# Shaping a nanobody interface with an RNase H family protein

The target was an RNase H family protein from Lactobacillaceae. Its site comprised a face of β-strands, where hydrophobic side chains lay among charged ones, together with adjoining loops and helical residues. The binder was a 122-residue nanobody, numbered here sequentially along the chain.

Target sequence: MIKLYTDAGINTNQNIAAISYYIDDNENQYEHSENVKSESNHYLEFLALKKALEYLKDKHSNDILLIFTDSKILYDSINKNYAKSFQNILDEIMALLKDYPDYFIKEIRDKQNNHAHMLVHKQIYSKYK

Starting nanobody: QVQLQESGGGLVQPGGSLRLSCSASGSIIEKYDMGWYRQALGKQRELVANIFTDGWTIYIDSVKGRFTISRDNAKNMVYLQMNSLKPEDTAVYFCNAEDLYPGPYGRRENYWGQGTQVTVSS

Co-folded model of the target and the binder:
């Protein structure tokens, strides 16, 4: 089972945005963060998941994917396969998810997503300084 | 440190039922997400079912409606009720305890039992 944690954030005062993902596939751990174009916080949550799935493409071992997000909109949109304002990026995410035999998404609280939060925070602060 | 011991495996006819139990020692299971995995001969270990600390459950498609995972935190026990068993359910079944919410530094705990054999044959 591949465990995937995603997060996104923006410092609106400095207009600095970042995404992160953390992946644990029971053998190895992978983490990434990067600055991205400033968008709405909701869009950035979709972008974080899309980028994580793009990284996993061609690297996954035909394993089950468990996705953790603290974004209710992302969680709801994936479960419904519908996102009024974000349908284009949701369609890209759903196409990437087709490669998995099964996938599950769980909505978690901010304090349950500490590592992905730390990665985003570090990414934004490195830019701010 | 958590130690996990499975029991309740055995030989059963197709359509039969078994109840697997997982006993934990060394720590309380209340803080762990608990799972059942299985490994058939010559195959990789696969998830069967998981029960989270908040009571949410997931099942792979091939066992949905037939298998039920449950936990008793007071007894430090996890169960897998297996109904309508099929020959393709034949495998070694493993109990798993893990912390799926890593801290800021990405560390998590992951524990496995020794496994219990389930054989479904006519």
């Amino acid at each position: 089972m591949i465990k995937l944690y995603t997060d996104a954030g923006i410092n609106t005062n400095q207009n600095i945005a970042a995404i992160s993902y953390y992946i644990d596939d029971n053998e190895n751990q992978y983490e990434h963060s990067e600055n991205v174009k400033s968008e709405s916080n909701h869009y950035l949550e979709f972008l974080a998941l899309k980028k994580a799935l793009e990284y996993l493409k061609d690297k996954h071992s035909n394993d089950i994917l468990l996705i953790f997000t603290d974004s209710k909109i992302l969680y709801d949109s994936i479960n419904k396969n519908y996102a009024k304002s974000f349908q284009n990026i949701l369609d890209e995410i759903m196409a990437l998810l087709k490669d998995y035999p099964d996938y599950f998404i769980k909505e978690i609280r901010d304090k349950q997503n500490n590592h992905a939060h730390m990665l985003v925070h570090k990414q934004i602060y490195s830019k701010y300084k | 440190q958590v130690q996990l011991q499975e029991s309740g495996g055995g030989l059963v006819q197709p359509g039969g039922s078994l109840r697997l139990s997982c006993s934990a020692s060394g720590s309380i299971i209340e803080k762990y997400d608990m799972g059942w995995y299985r490994q058939a001969l010559g195959k990789q270990r696969e998830l069967v079912a998981n029960i989270f600390t908040d009571g949410w459950t997931i099942y792979i498609d091939s066992v949905k409606g037939r298998f039920t995972i449950s936990r008793d935190n007071a007894k430090n026990m996890v169960y897998l009720q297996m109904n309508s068993l099929k020959p393709e359910d034949t495998a070694v079944y493993f109990c798993n305890a893990e912390d799926l919410y890593p801290g800021p530094y990405g560390r998590r705990e992951n524990y496995w039992g020794q496994g219990t054999q389930v054989t479904v044959s006519s």

All structures were predicted, and every judgement of binding was computed from them rather than measured. Each design was made from the best one so far, called the parent sequence, and replaced it only if it improved on it.

## The strand face and its edges

The first design combined E98->L and Y105->F in CDR3. E98 had formed a salt bridge with target K3, while Y105 had only grazed target H115. For this pair, predicted binding was steady. L98 lay against target K3 and F105 found no lasting partner, suggesting that the salt bridge was dispensable.

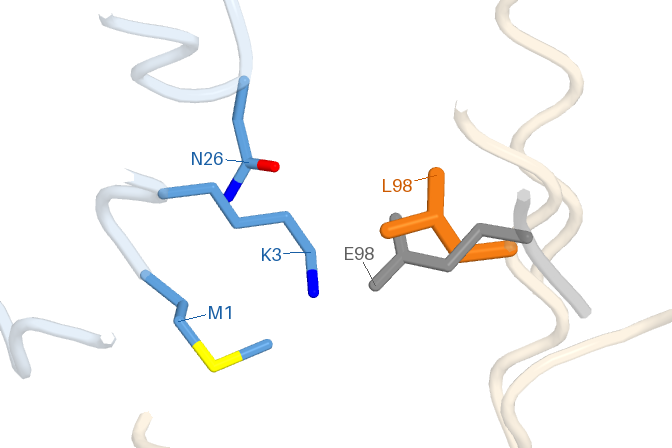
E98->L beside target M1, K3 and N26, with the old side chain gray, the new one orange and target residues blue. Only one of the repeated predictions is pictured each time, with dashes for its possible hydrogen bonds; only those that persist from model to model count as bonds in the text.

The swap I58->Y changed a CDR2 residue that rested on target F104. For predicted binding, it was very harmful. No reliable pose emerged, possibly because the ring was too bulky for the space isoleucine had filled.

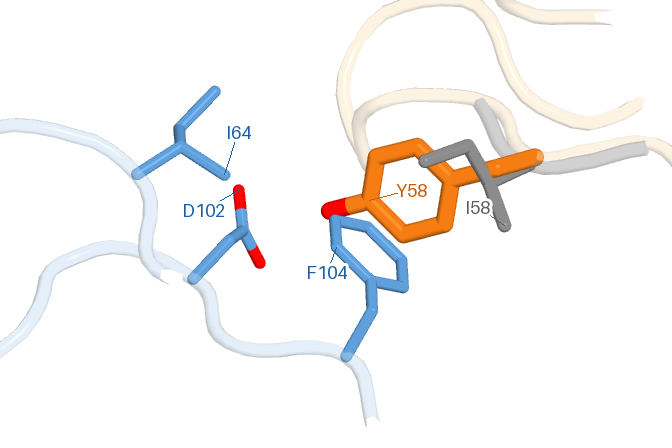
I58->Y laid onto the parent's pose, near target I64, D102 and F104.

Next, I58->W was paired with Y101->L, altering the contact with target F104 and a CDR3 ring that touched target F68, I108 and Q112. With these swaps, the binder was expected to bind far less tightly. It could not be placed with confidence, and the two effects could not be separated.

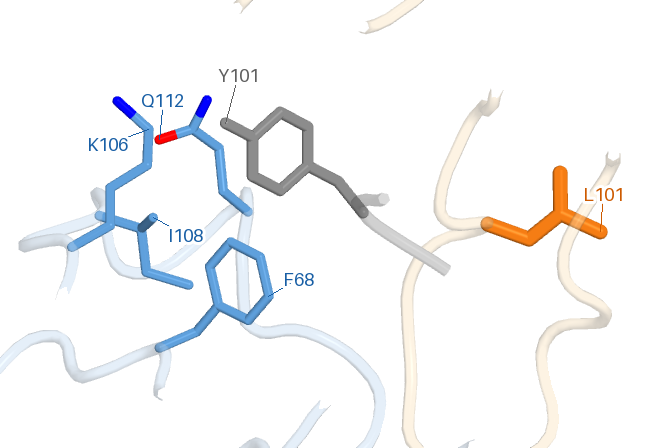
Y101->L laid onto the parent's pose, near target F68, K106, I108 and Q112.

Y101->F changed the same ring, together with G106->E, where the glycine backbone had hydrogen-bonded to target Y22 and H115. Predicted binding went up, and both swaps entered the parent sequence. F101 kept the tyrosine's contacts and added target Y5, whereas E106 made no stable contact and binder P102 left target Y5 and Y22. A less polar ring may have suited this largely hydrophobic patch, but neither swap could be credited alone.

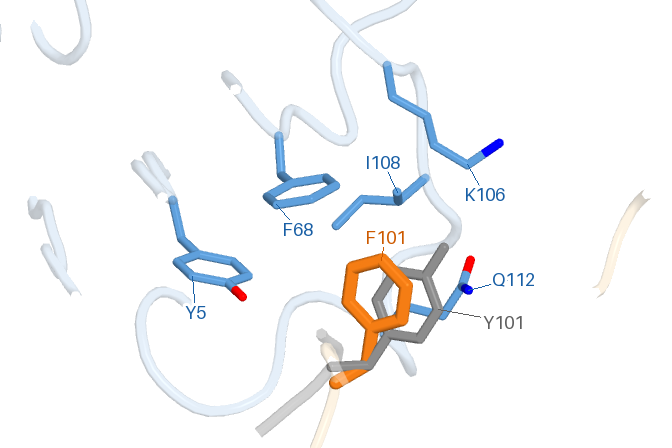
Y101->F among target Y5, F68, K106, I108 and Q112.

E98->Q and F101->R then replaced the acid paired with target K3 and the ring on the target's F68 patch. As I read the prediction, this was a non-event for binding. The pose shifted, leaving Q98 just brushing target N26 and R101 just brushing target K3. New contacts may have compensated: binder W56 met target F68 and F104, and binder L100 gained a backbone hydrogen bond to target K3.

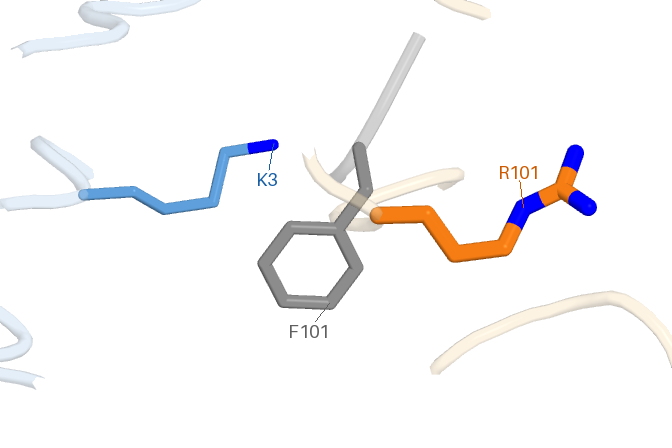
F101->R near target K3, with the old binder laid onto the new pose.

Y59->N altered a CDR2 residue at the fringe of target F104. For this swap, modelled binding was essentially unchanged. N59 remained equally peripheral, which probably explained the tolerance.

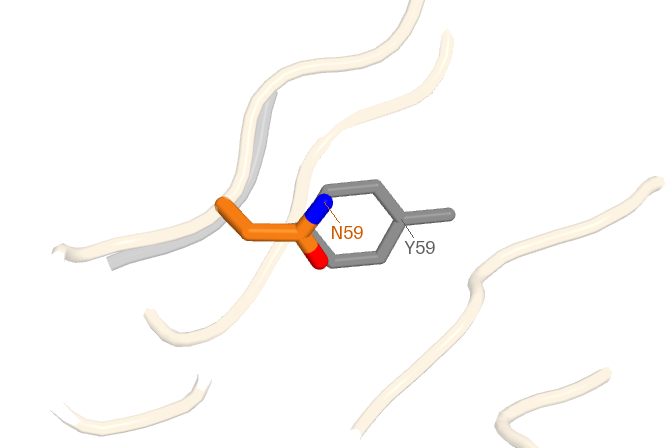
Y59->N, with no target residue close enough to be drawn.

## CDR3 between helix and strands

G103->P replaced a glycine in slight contact with the target's helical N114. The swap was beneficial for predicted binding and was carried forward. P103 itself hardly touched target N114, but binder P104 now met target H115, and binder Y105 lay against target E31 and hydrogen-bonded to it. Proline restricts the backbone, so it may have held the loop in a shape that presented its neighbours better.

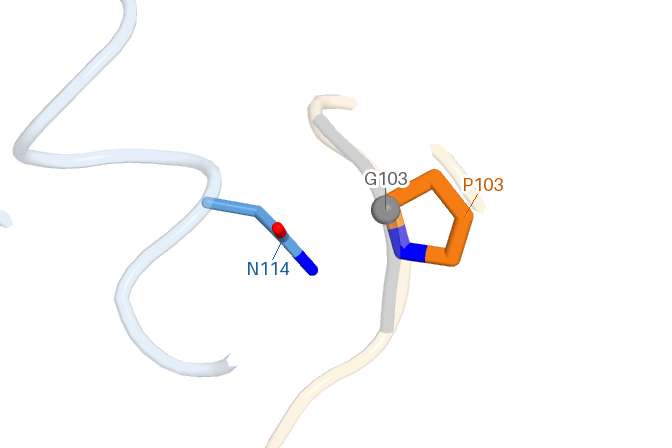
G103->P beside target N114.

I58->V, at the contact with target F104, came with R108->Y. The arginine had formed a salt bridge with target D24 and a hydrogen bond with N26, while lying near the target's like-charged K3. With both swaps, the binder was expected to bind much less tightly. No dependable pose was found, although the loss of arginine's polar contacts was a plausible contributor.

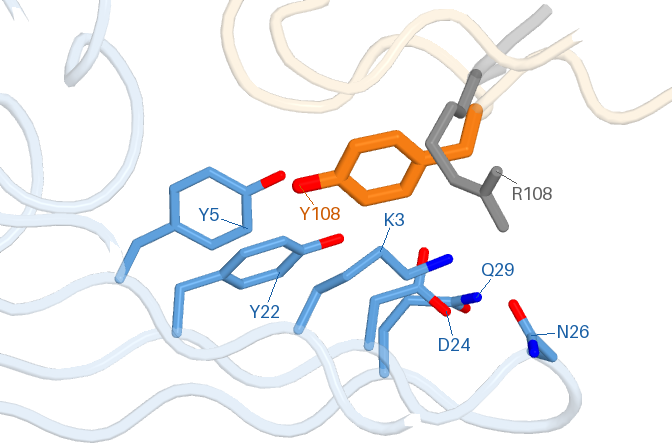
R108->Y with target K3, Y5, Y22, D24, N26 and Q29.

F101->Y restored the original residue where phenylalanine touched target Y5, F68, I108 and Q112 and now made a backbone hydrogen bond to N114. Computed binding stayed put, so F101 was retained. Y101 lacked the contacts with target Y5 and N114 but kept the others. The hydroxyl thus seemed to matter little here, raising the possibility that G106->E had contributed to the earlier gain.

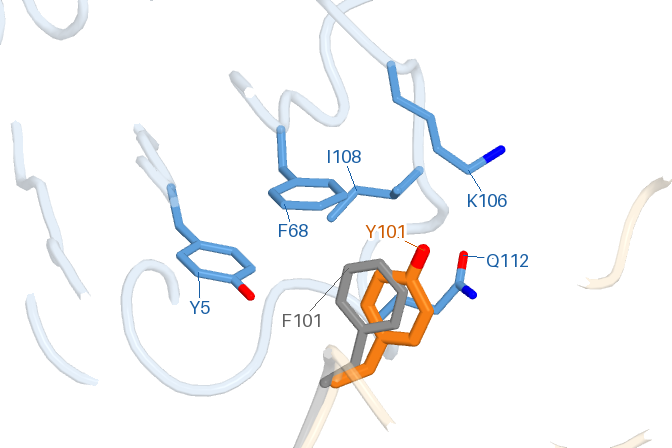
F101->Y among target Y5, F68, K106, I108 and Q112.

## CDR2 along target F104 and K106

I58->V was then made alone, shortening the side chain on target F104. I read the prediction as a loss for binding. V58 still touched F104, but with one carbon fewer it probably filled the space less well. The larger loss when R108->Y accompanied it implied that the tyrosine had done additional harm.

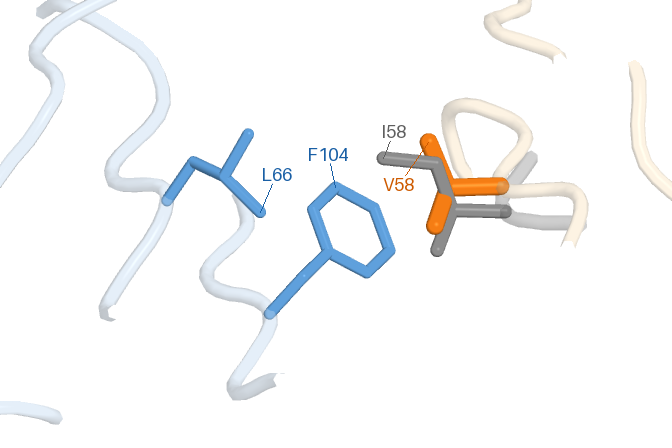
I58->V beside target L66 and F104.

Y59->R put a positive charge where tyrosine had skimmed target F104. For this swap, predicted binding held level. R59 made similarly faint contact, consistent with the asparagine result and with a position contributing little.

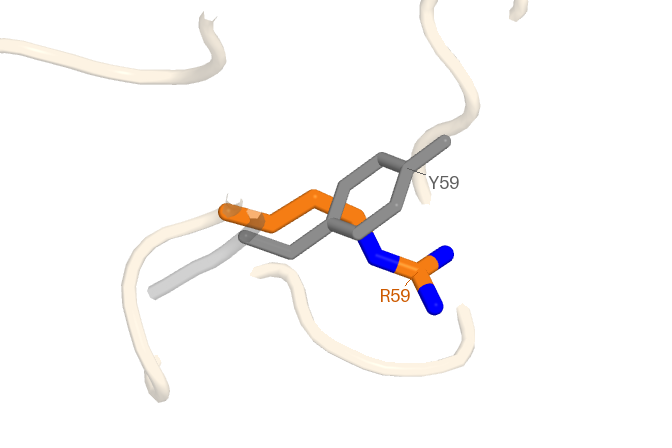
Y59->R, with no target residue near enough to appear.

W56->D exchanged a large ring, lying against target I105 and K106, for a small acid. This benefited modelled binding, and D56 joined the parent sequence. It formed a salt bridge with target K106, which was already paired with binder D54. The lysine apparently favored a second negative charge over an aromatic surface.

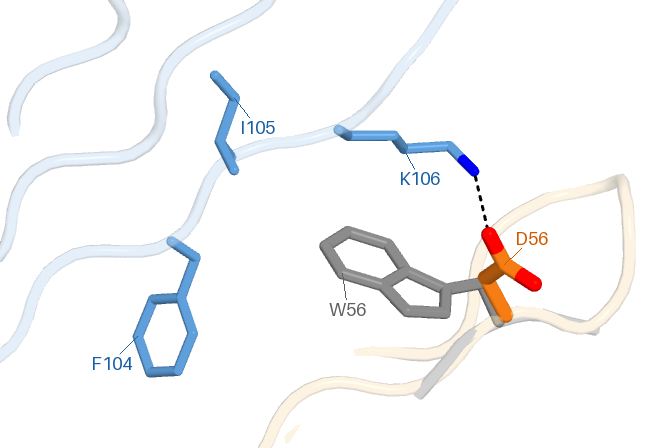
W56->D beside target F104, I105 and K106.

## The hydrophobic patch and its polar surroundings

F101->L removed the ring that contacted target Y5, F68, I108 and Q112. With leucine, the binder was expected to bind far less tightly. L101 still reached target F68, I108 and Q112, just as the tolerated tyrosine had, so the contacts alone did not explain the loss. A flat ring may have fitted this pose better than a branched chain.

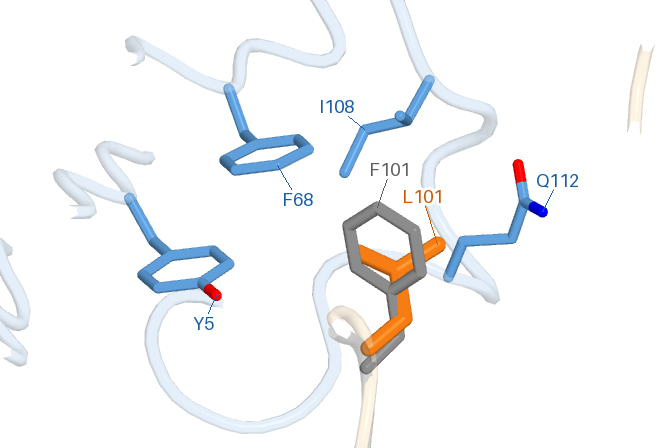
F101->L among target Y5, F68, I108 and Q112.

Y105->L replaced a tyrosine that by now hydrogen-bonded to target E31 and lay against E31, H115 and M118. Predicted binding went down sharply. L105 held no persistent contact, and binder F101 lost its backbone bond to target N114. Phenylalanine had been tolerated in the first design, but the position was scarcely engaged then; its importance probably arose after G103->P.

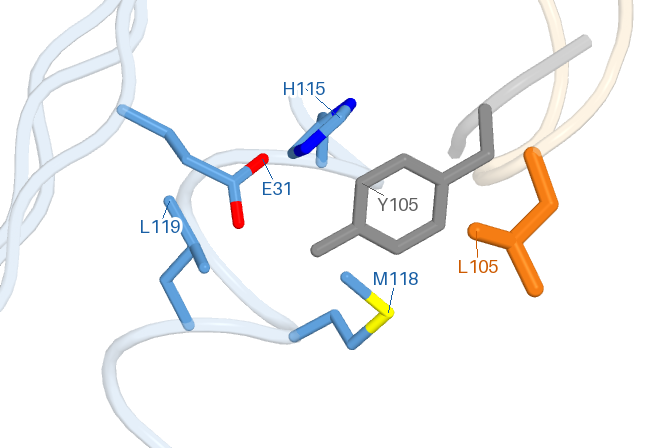
Y105->L with target E31, H115, M118 and L119.

P102->I changed a proline that only grazed target N114. In my reading, the prediction showed a large loss for binding. No trustworthy pose remained, suggesting that this proline served the shape of the loop more than any direct contact.

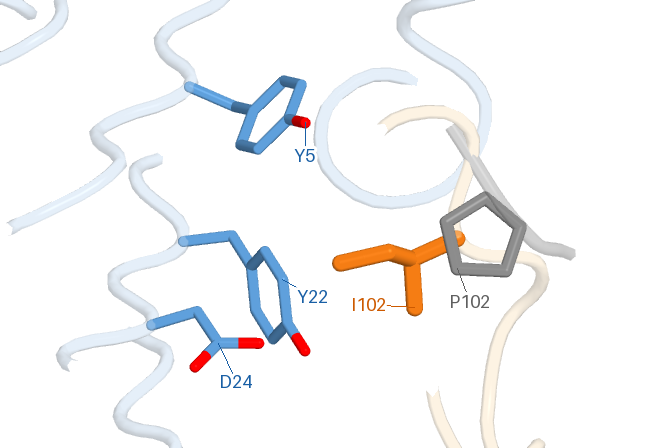
P102->I with target Y5, Y22 and D24.

D99->N and R108->M neutralized an acid with no regular target contact and the arginine that bonded to target D24 and N26. For this pair, computed binding was lower. M108 rested against target Y5 and D24 without those polar bonds, and binder F101 lost its bond to target N114. The missing salt bridge was a likely cause, though an effect of N99 on the loop could not be excluded.

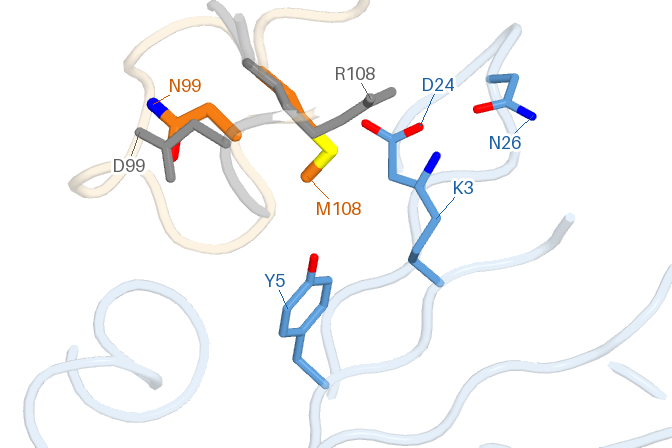
R108->M and D99->N with target K3, Y5, D24 and N26.

F101->W enlarged the ring on target Y5, F68, I108 and Q112. For predicted binding, the swap was severely harmful. W101 touched all the same side chains but lacked the backbone bond to target N114. Since tyrosine had lost that bond without penalty, a poor fit of the larger ring seemed the likelier explanation.

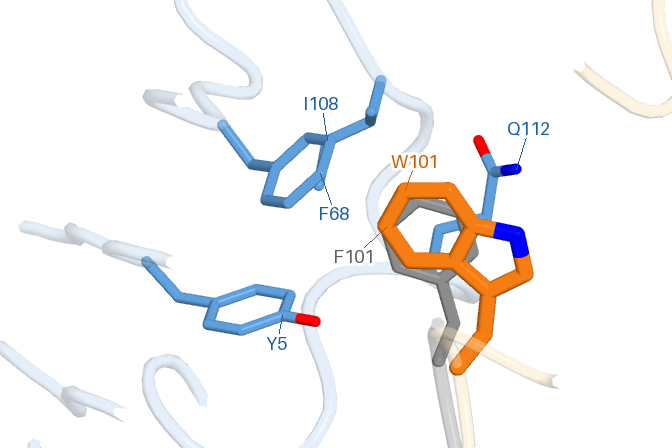
F101->W among target Y5, F68, I108 and Q112.

F52->Q placed a polar side chain where a CDR2 ring had covered target L66, F68 and K106. With glutamine, the binder was expected to bind much more weakly. Q52 touched target K106 and hydrogen-bonded to it but gave up L66 and F68, while binder F101 lost its bond to target N114. The new hydrogen bond apparently could not repay the lost hydrophobic packing.

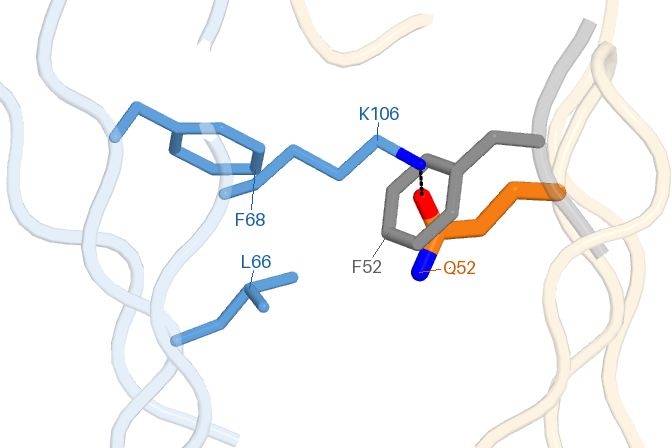
F52->Q beside target L66, F68 and K106.

## The interface as a whole

The best design carried W56->D, Y101->F, G103->P and G106->E, and its predicted binding was far better than that of the starting nanobody, with a confidently modelled interface.

Final sequence: QVQLQESGGGLVQPGGSLRLSCSASGSIIEKYDMGWYRQALGKQRELVANIFTDGDTIYIDSVKGRFTISRDNAKNMVYLQMNSLKPEDTAVYFCNAEDLFPPPYERRENYWGQGTQVTVSS

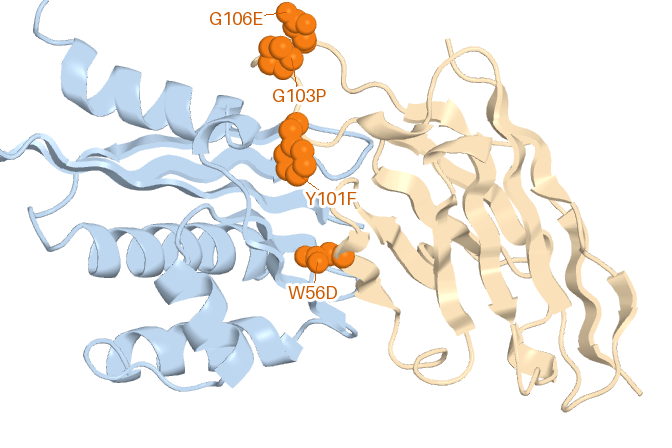
The final complex, with the target pale blue, the binder pale orange and the side chains that differ from the start as orange spheres.

The predictions favored a closely fitted hydrophobic centre: binder F52 on target L66 and F68, binder I58 on target F104, and phenylalanine or tyrosine at binder position 101 against target F68, I108 and Q112. Around it they favored complementary polar groups, with binder D54 and D56 at target K106, binder Y105 at target E31 and the neighbouring helix, and probably binder R108 at target D24 and N26. Prolines at binder positions 102 and 103 appeared to support the shape of CDR3, whereas positions 59 and 98 accepted the changes tried.

The binder swaps to avoid, on these predictions, were a smaller or aromatic residue at 58, glutamine at 52, isoleucine at 102, leucine at 105, and leucine or tryptophan at 101, where arginine was tolerated in a design with a second swap and a shifted pose. At the centre of this site, the shape of a side chain seemed to matter as much as its hydrophobicity.